A tyrosine on one helix of SdhE, an FAD assembly factor from Hyphomicrobiales, is the landmark of this binding site, a nonpolar patch bordered by charged side chains. The binder is an antibody Fv.

Target sequence: MTTLDADAVRRRKISFRAWHRGTREMDLIMGRFADAELASLDAAALDSFEALMEQPDPDLYKWVSGEAPVPPDVDAAFLARIRDFHANSGALRG

Starting binder: VH: QVQLQQSGPELVKPGASVKISCKASGYTFDFSGISWVKQRPGEGPEWIGRIFTFNGITSSTGKFKDKATLTADKSSNTAYIHLSSLTSEDSAVYFCARSEFLGPLDYWGQGTTLTVSS VL: DIQMTQSPASLSASVGEAVTITCRLSENVSTYLAWYQQKQGKSPQLLVYRASNLAEGVPSRFSGSGSGTQFSLKINSLQPEDFGTYYCQHNYYVPFTFGGGTKLEIK

The structures, and the effect of every edit, are inferred by computation rather than measured. Binder residues carry H: or L: for the heavy or light chain, target residues have no prefix, and numbering is sequential along each chain. Each mutant is compared with the parent sequence, the best design up to that point.

At the start, H:Phe52, H:Phe54, H:Ile57 and H:Phe101 gather around that tyrosine, Tyr61. The light chain meets the loop at Gly66 and the helix bearing Arg83 and Asp84.

## Mutant 1: H:Phe31Leu

H:Phe31Leu leaves predicted affinity essentially unchanged, and the parent sequence stands. In CDR-H1, the phenylalanine lies against Glu25, Leu28 and Leu92. Leucine keeps only Leu28, while H:Phe101 gains contact with His86 and L:Tyr32 with Ala87. A smaller hydrocarbon side chain appears sufficient here.

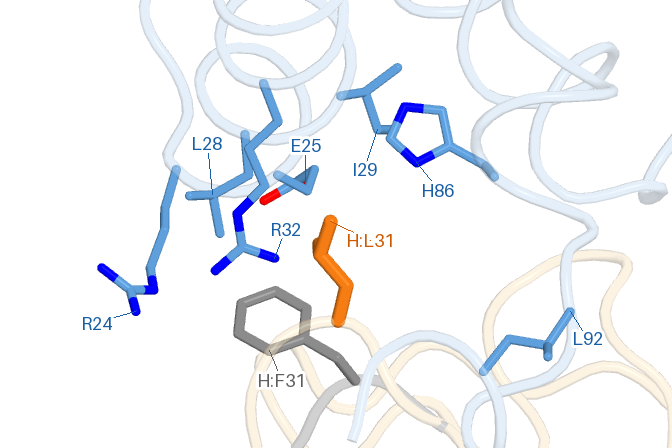
H:Phe31Leu near Glu25, Leu28 and Leu92, with the old side chain gray, the new one orange and target residues blue. Throughout, dashed lines are the polar contacts of just the one model drawn; the text follows the consensus of the predictions, so the two can differ.

## Mutant 2: H:Arg98Tyr

The calculation is indifferent to H:Arg98Tyr, which is not kept. This CDR-H3 arginine only grazes Arg93, and tyrosine makes no lasting contact with the target, suggesting a peripheral position. Elsewhere, H:Asp30 gains a salt bridge to Arg24.

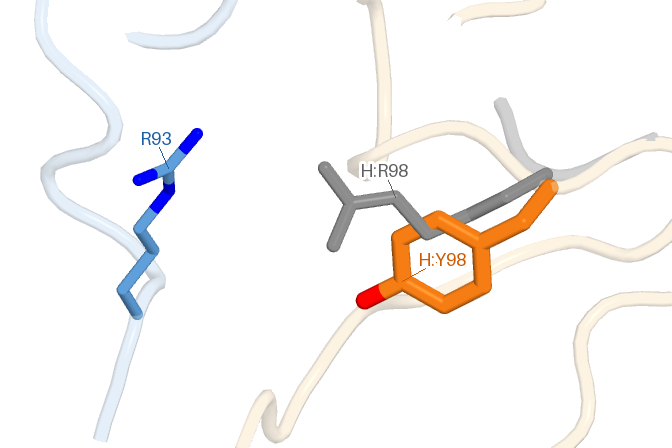
H:Arg98Tyr shown with Arg93.

## Mutant 3: L:Tyr92Phe

L:Tyr92Phe comes out ahead in the prediction and enters the parent sequence. This CDR-L3 residue hydrogen bonds to Arg83 through its backbone, so removing the hydroxyl leaves the bond intact. L:Tyr32 and L:Arg50 now rest against Ala87, and L:Arg50 gives up its packing against Asp84. The light chain may sit better on this helix, though the edited residue's own contacts do not explain the gain.

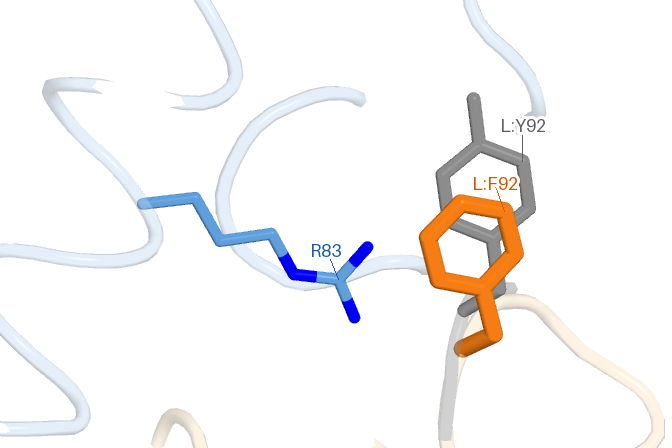
L:Tyr92Phe beside Arg83.

## Mutant 4: H:Ser59Ile

H:Ser59Ile is strongly disfavored by the calculation and is dropped. The CDR-H2 serine hydrogen bonds to Glu67, whereas the mutant cannot be placed reliably on the target. Isoleucine probably deprives the carboxylate of a partner while crowding it with hydrocarbon.

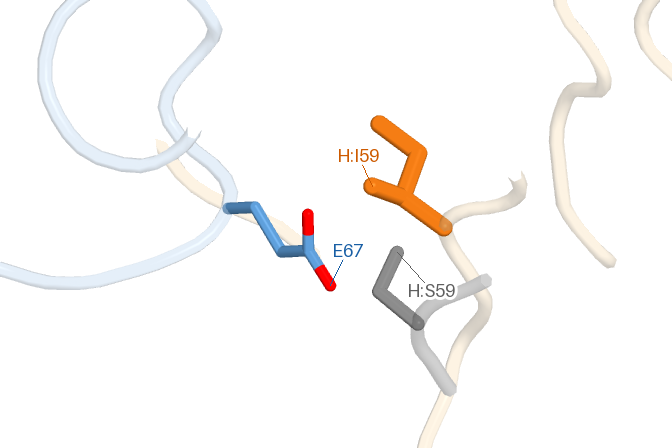
H:Ser59Ile beside Glu67.

## Mutant 5: H:Arg50Tyr

Predicted affinity is far lower with H:Arg50Tyr, so arginine stays. From CDR-H2 it forms a salt bridge with Glu67 and a hydrogen bond to the Ser65 backbone. The mutant yields no trustworthy binding geometry, plausibly because a rigid, neutral phenol cannot do both jobs of a guanidinium group.

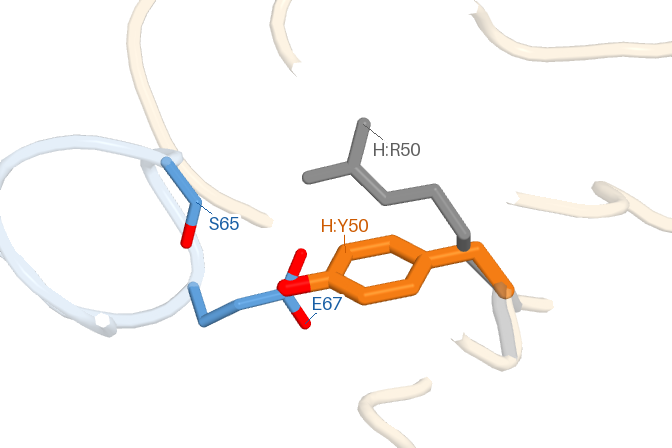
H:Arg50Tyr near Ser65 and Glu67, with the mutant laid onto the earlier design's pose.

## Mutant 6: L:Tyr32Trp

L:Tyr32Trp comes out far behind in the prediction and is discarded. The CDR-L1 tyrosine lies against Arg83 and Ala87 and hydrogen bonds to Asp84. Tryptophan touches the same residues without that bond, and H:Leu102 loses His86 and Ala87. The larger ring may thus disturb neighboring packing as well as removing a polar link.

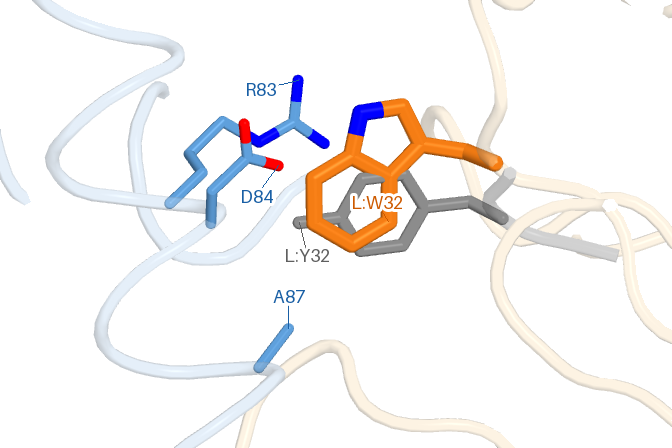
L:Tyr32Trp with Arg83, Asp84 and Ala87.

## Mutant 7: H:Ser32Asn

H:Ser32Asn comes out level in the prediction and is not adopted. Serine at this CDR-H1 position has no consistent target partner, and asparagine merely brushes Gly94, the target's last residue. So faint a contact presumably adds little.

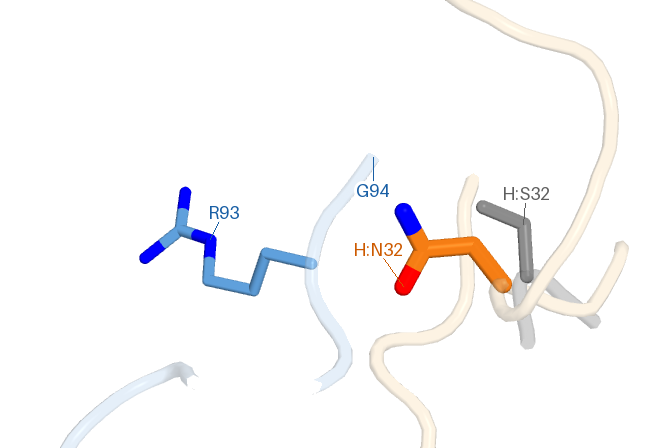
H:Ser32Asn near Arg93 and Gly94.

## Mutant 8: H:Leu102His

The calculation heavily disfavors H:Leu102His, and leucine is retained. This CDR-H3 side chain nestles among Val64, Ser65, Arg83, His86 and Ala87, bridging separate helical stretches. With histidine the modelled complex is uncertain. A flat, polar ring seems a poor substitute for branched hydrocarbon in this space.

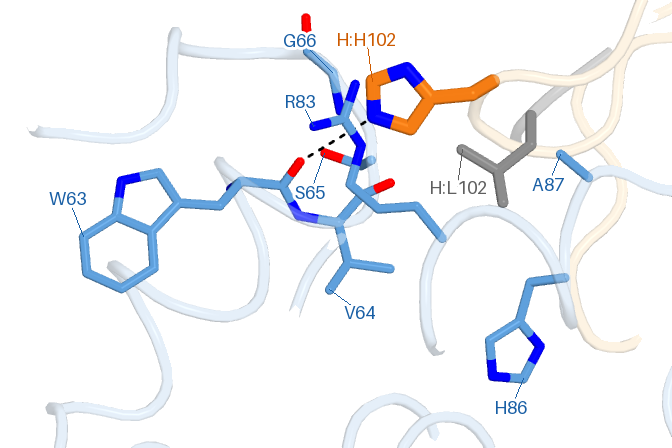
H:Leu102His among Val64, Ser65, Arg83, His86 and Ala87.

## Mutant 9: H:Phe31Thr

With H:Phe31Thr, predicted affinity is much lower, and the edit is rejected. Threonine leaves Glu25 and Leu28 and touches Leu92 and Arg93. H:Glu100 also loses its packing against Arg93, and H:Leu102 parts from His86 and Ala87. Since leucine is tolerated, threonine is probably too short or too polar to cover Leu28.

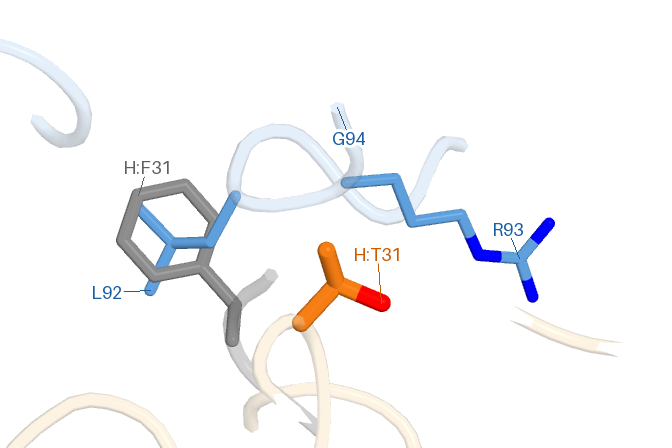
H:Phe31Thr near Leu92, Arg93 and Gly94, with the old binder laid onto the new pose.

## Mutant 10: H:Phe101Leu

H:Phe101Leu falls far behind in the prediction and is set aside. The CDR-H3 phenylalanine spans Ile29, Tyr61, Val64, Ser65 and Leu92, whereas leucine meets only His86. H:Leu102, L:Tyr32 and L:Arg50 all lose Ala87, despite some new packing elsewhere. Hydrophobicity alone appears insufficient, and the patch may need the breadth of an aromatic ring.

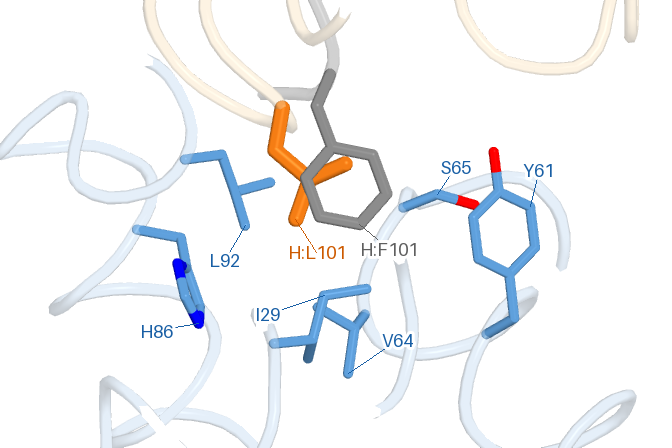
H:Phe101Leu among Ile29, Tyr61, Val64, Ser65, His86 and Leu92.

## Mutant 11: H:Asp30Glu

H:Asp30Glu is sharply disfavored by the calculation, so aspartate remains. In the parent sequence this CDR-H1 residue forms a salt bridge with Arg24, but the mutant has no dependable placement. Because the charge is conserved, the extra methylene may spoil the geometry of the pair or the loop, although the contacts do not account for so large an effect.

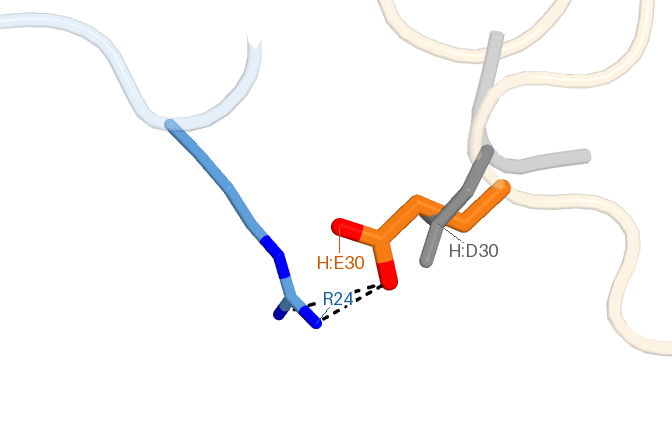
H:Asp30Glu beside Arg24.

## Mutant 12: L:Tyr32His

L:Tyr32His gives much lower predicted affinity and is not kept. Histidine preserves the Asp84 hydrogen bond and the contact with Arg83 but misses Ala87, and the L:Asn91 backbone loses its bond to Arg83. Taken with the tryptophan result, this suggests that the position needs both tyrosine's dimensions and its hydrogen bond.

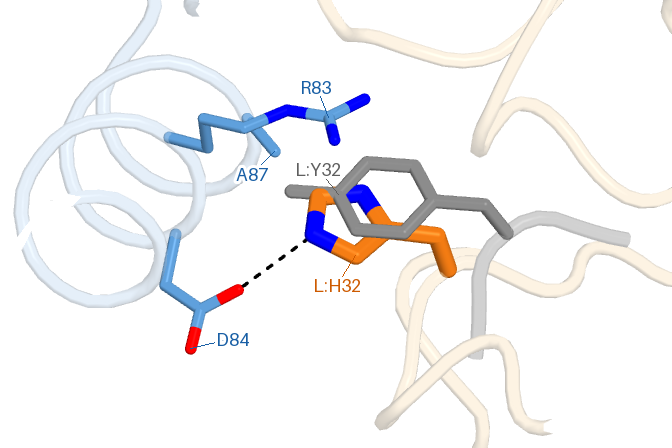
L:Tyr32His with Arg83, Asp84 and Ala87.

## Mutant 13: H:Phe101Ala

The prediction puts H:Phe101Ala far behind, leaving the parent sequence as it is. A methyl group replaces the ring that reaches from Ile29 and Leu92 to the Tyr61 helix, and no well-defined complex emerges. As with leucine, the likely cause is loss of cover over this nonpolar patch.

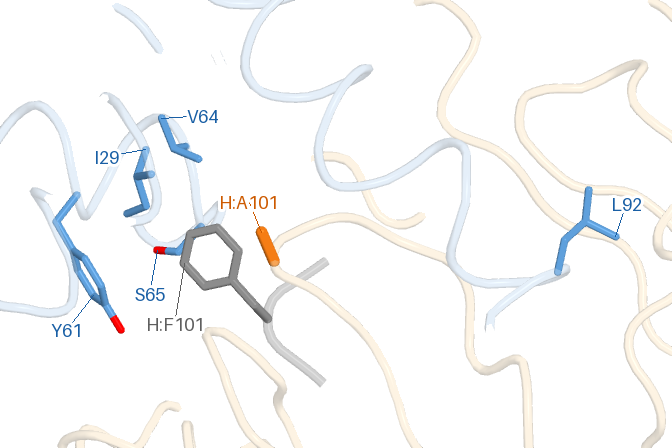
H:Phe101Ala among Ile29, Tyr61, Val64, Ser65 and Leu92.

## Mutant 14: L:Phe96Gly

L:Phe96Gly is strongly disfavored by the calculation and is discarded. The CDR-L3 phenylalanine only skims Ser65 and Gly66, and glycine has no persistent contact. Yet the binder shifts: H:Arg50 and H:Phe52 lose Ser65, and H:Phe31 trades Leu92 for Ile29. The ring probably braces the neighboring loops, where glycine would leave a cavity and a looser backbone.

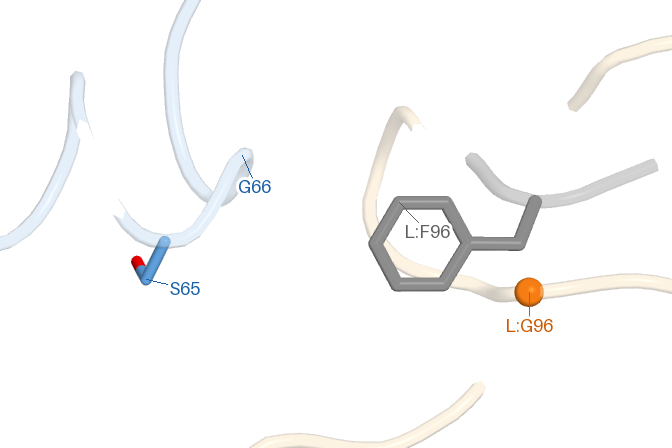
L:Phe96Gly near Ser65 and Gly66.

## Mutant 15: H:Phe31Tyr

Predicted affinity is far lower for H:Phe31Tyr, and phenylalanine stays. Tyrosine keeps Leu28 and Leu92, adds Arg93 and hydrogen bonds to Arg24, but leaves Glu25. Meanwhile H:Leu102 loses His86 and L:Arg50 loses Ala87. Like threonine, it brings a hydroxyl to a position that seems to prefer pure hydrocarbon, and the new bond apparently does not compensate.

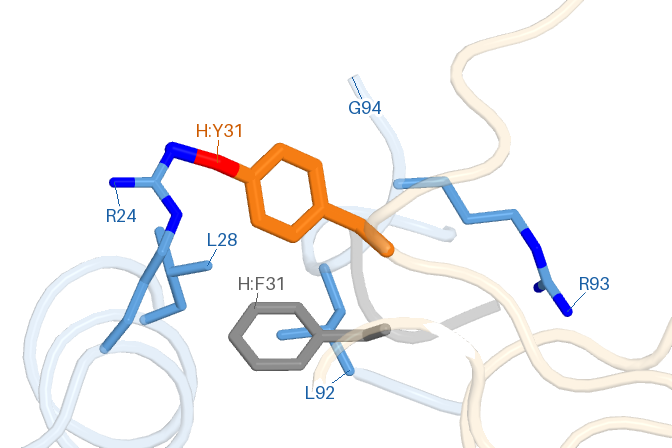
H:Phe31Tyr near Arg24, Leu28, Leu92 and Arg93, with the old binder laid onto the new pose.

## Mutant 16: H:Phe54Lys

H:Phe54Lys is favored by the calculation and is carried forward. The CDR-H2 phenylalanine touches Glu25 and Tyr61. Lysine gives up Tyr61 but lies along Glu25 and forms a salt bridge with it, which may outweigh the nearby positive charge of Arg24. Elsewhere, H:Phe31 gains Ile29, H:Ser59 settles against Glu67, and H:Leu102 loses Ser65.

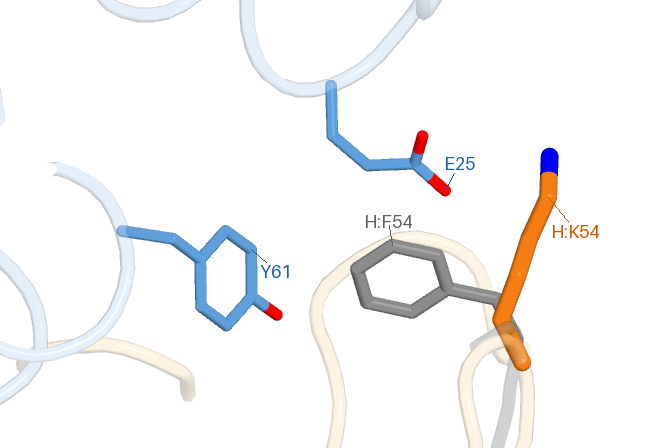
H:Phe54Lys with Glu25 and Tyr61.

## Mutant 17: L:Val94Ser

Predicted affinity is higher with L:Val94Ser, which joins the parent sequence. In CDR-L3, both residues make a backbone-to-backbone hydrogen bond with Gly66 and lie against Glu67. A small polar side chain may suit that acidic neighbor better, but the unchanged contacts leave the cause open. Other changes are mixed: H:Ile57 gains Lys62, L:Phe96 gains Glu67 and H:Lys54 moves clear of Arg24, while H:Asn55 loses its bond to Tyr61 and H:Asp30 approaches the like-charged Glu25.

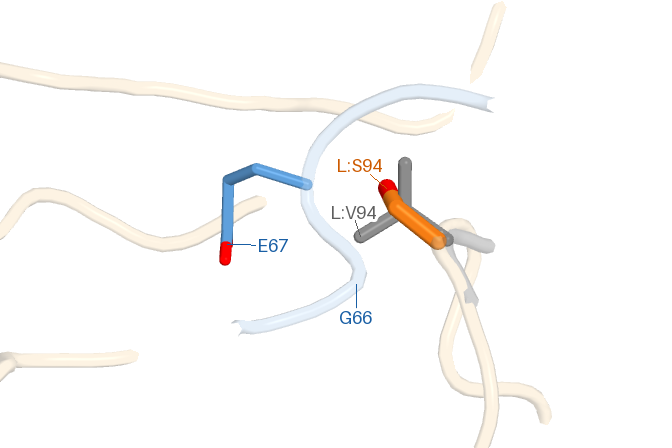
L:Val94Ser beside Gly66 and Glu67.

## What the target asks of a binder

The best design is L:Tyr92Phe/H:Phe54Lys/L:Val94Ser. It comes out far ahead of the starting binder in the prediction, and its interface is modelled with confidence.

Final binder: VH: QVQLQQSGPELVKPGASVKISCKASGYTFDFSGISWVKQRPGEGPEWIGRIFTKNGITSSTGKFKDKATLTADKSSNTAYIHLSSLTSEDSAVYFCARSEFLGPLDYWGQGTTLTVSS VL: DIQMTQSPASLSASVGEAVTITCRLSENVSTYLAWYQQKQGKSPQLLVYRASNLAEGVPSRFSGSGSGTQFSLKINSLQPEDFGTYYCQHNFYSPFTFGGGTKLEIK

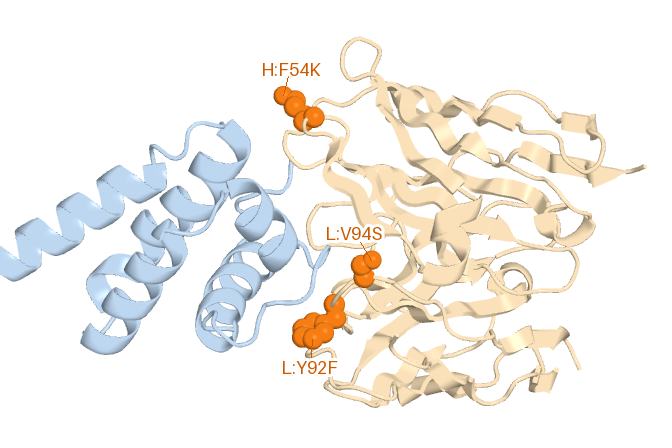
The final complex, with the target pale blue, the binder pale orange and the side chains changed by L:Tyr92Phe/H:Phe54Lys/L:Val94Ser as orange spheres.

The predictions favor a nonpolar center, with the ring of H:Phe101 over Ile29, Tyr61 and Val64, H:Leu102 against the Arg83 helix, and phenylalanine or leucine at H:31 covering Leu28. Around it they favor closely fitted polar partners: H:Arg50 and H:Ser59 for Glu67, H:Asp30 for Arg24, and L:Tyr32 for Asp84. They also favor keeping L:Phe96, probably as structural support.

The computed gains come from phenylalanine at L:92 and serine at L:94, both of which preserve backbone hydrogen bonds, and from lysine at H:54, although its salt bridge to Glu25 is not among the final model's steady contacts. The predictions disfavor shrinking H:Phe101 or L:Phe96, introducing polar groups at H:31 or H:102, and replacing the polar partners, even with near relatives such as glutamate for aspartate or another ring for tyrosine.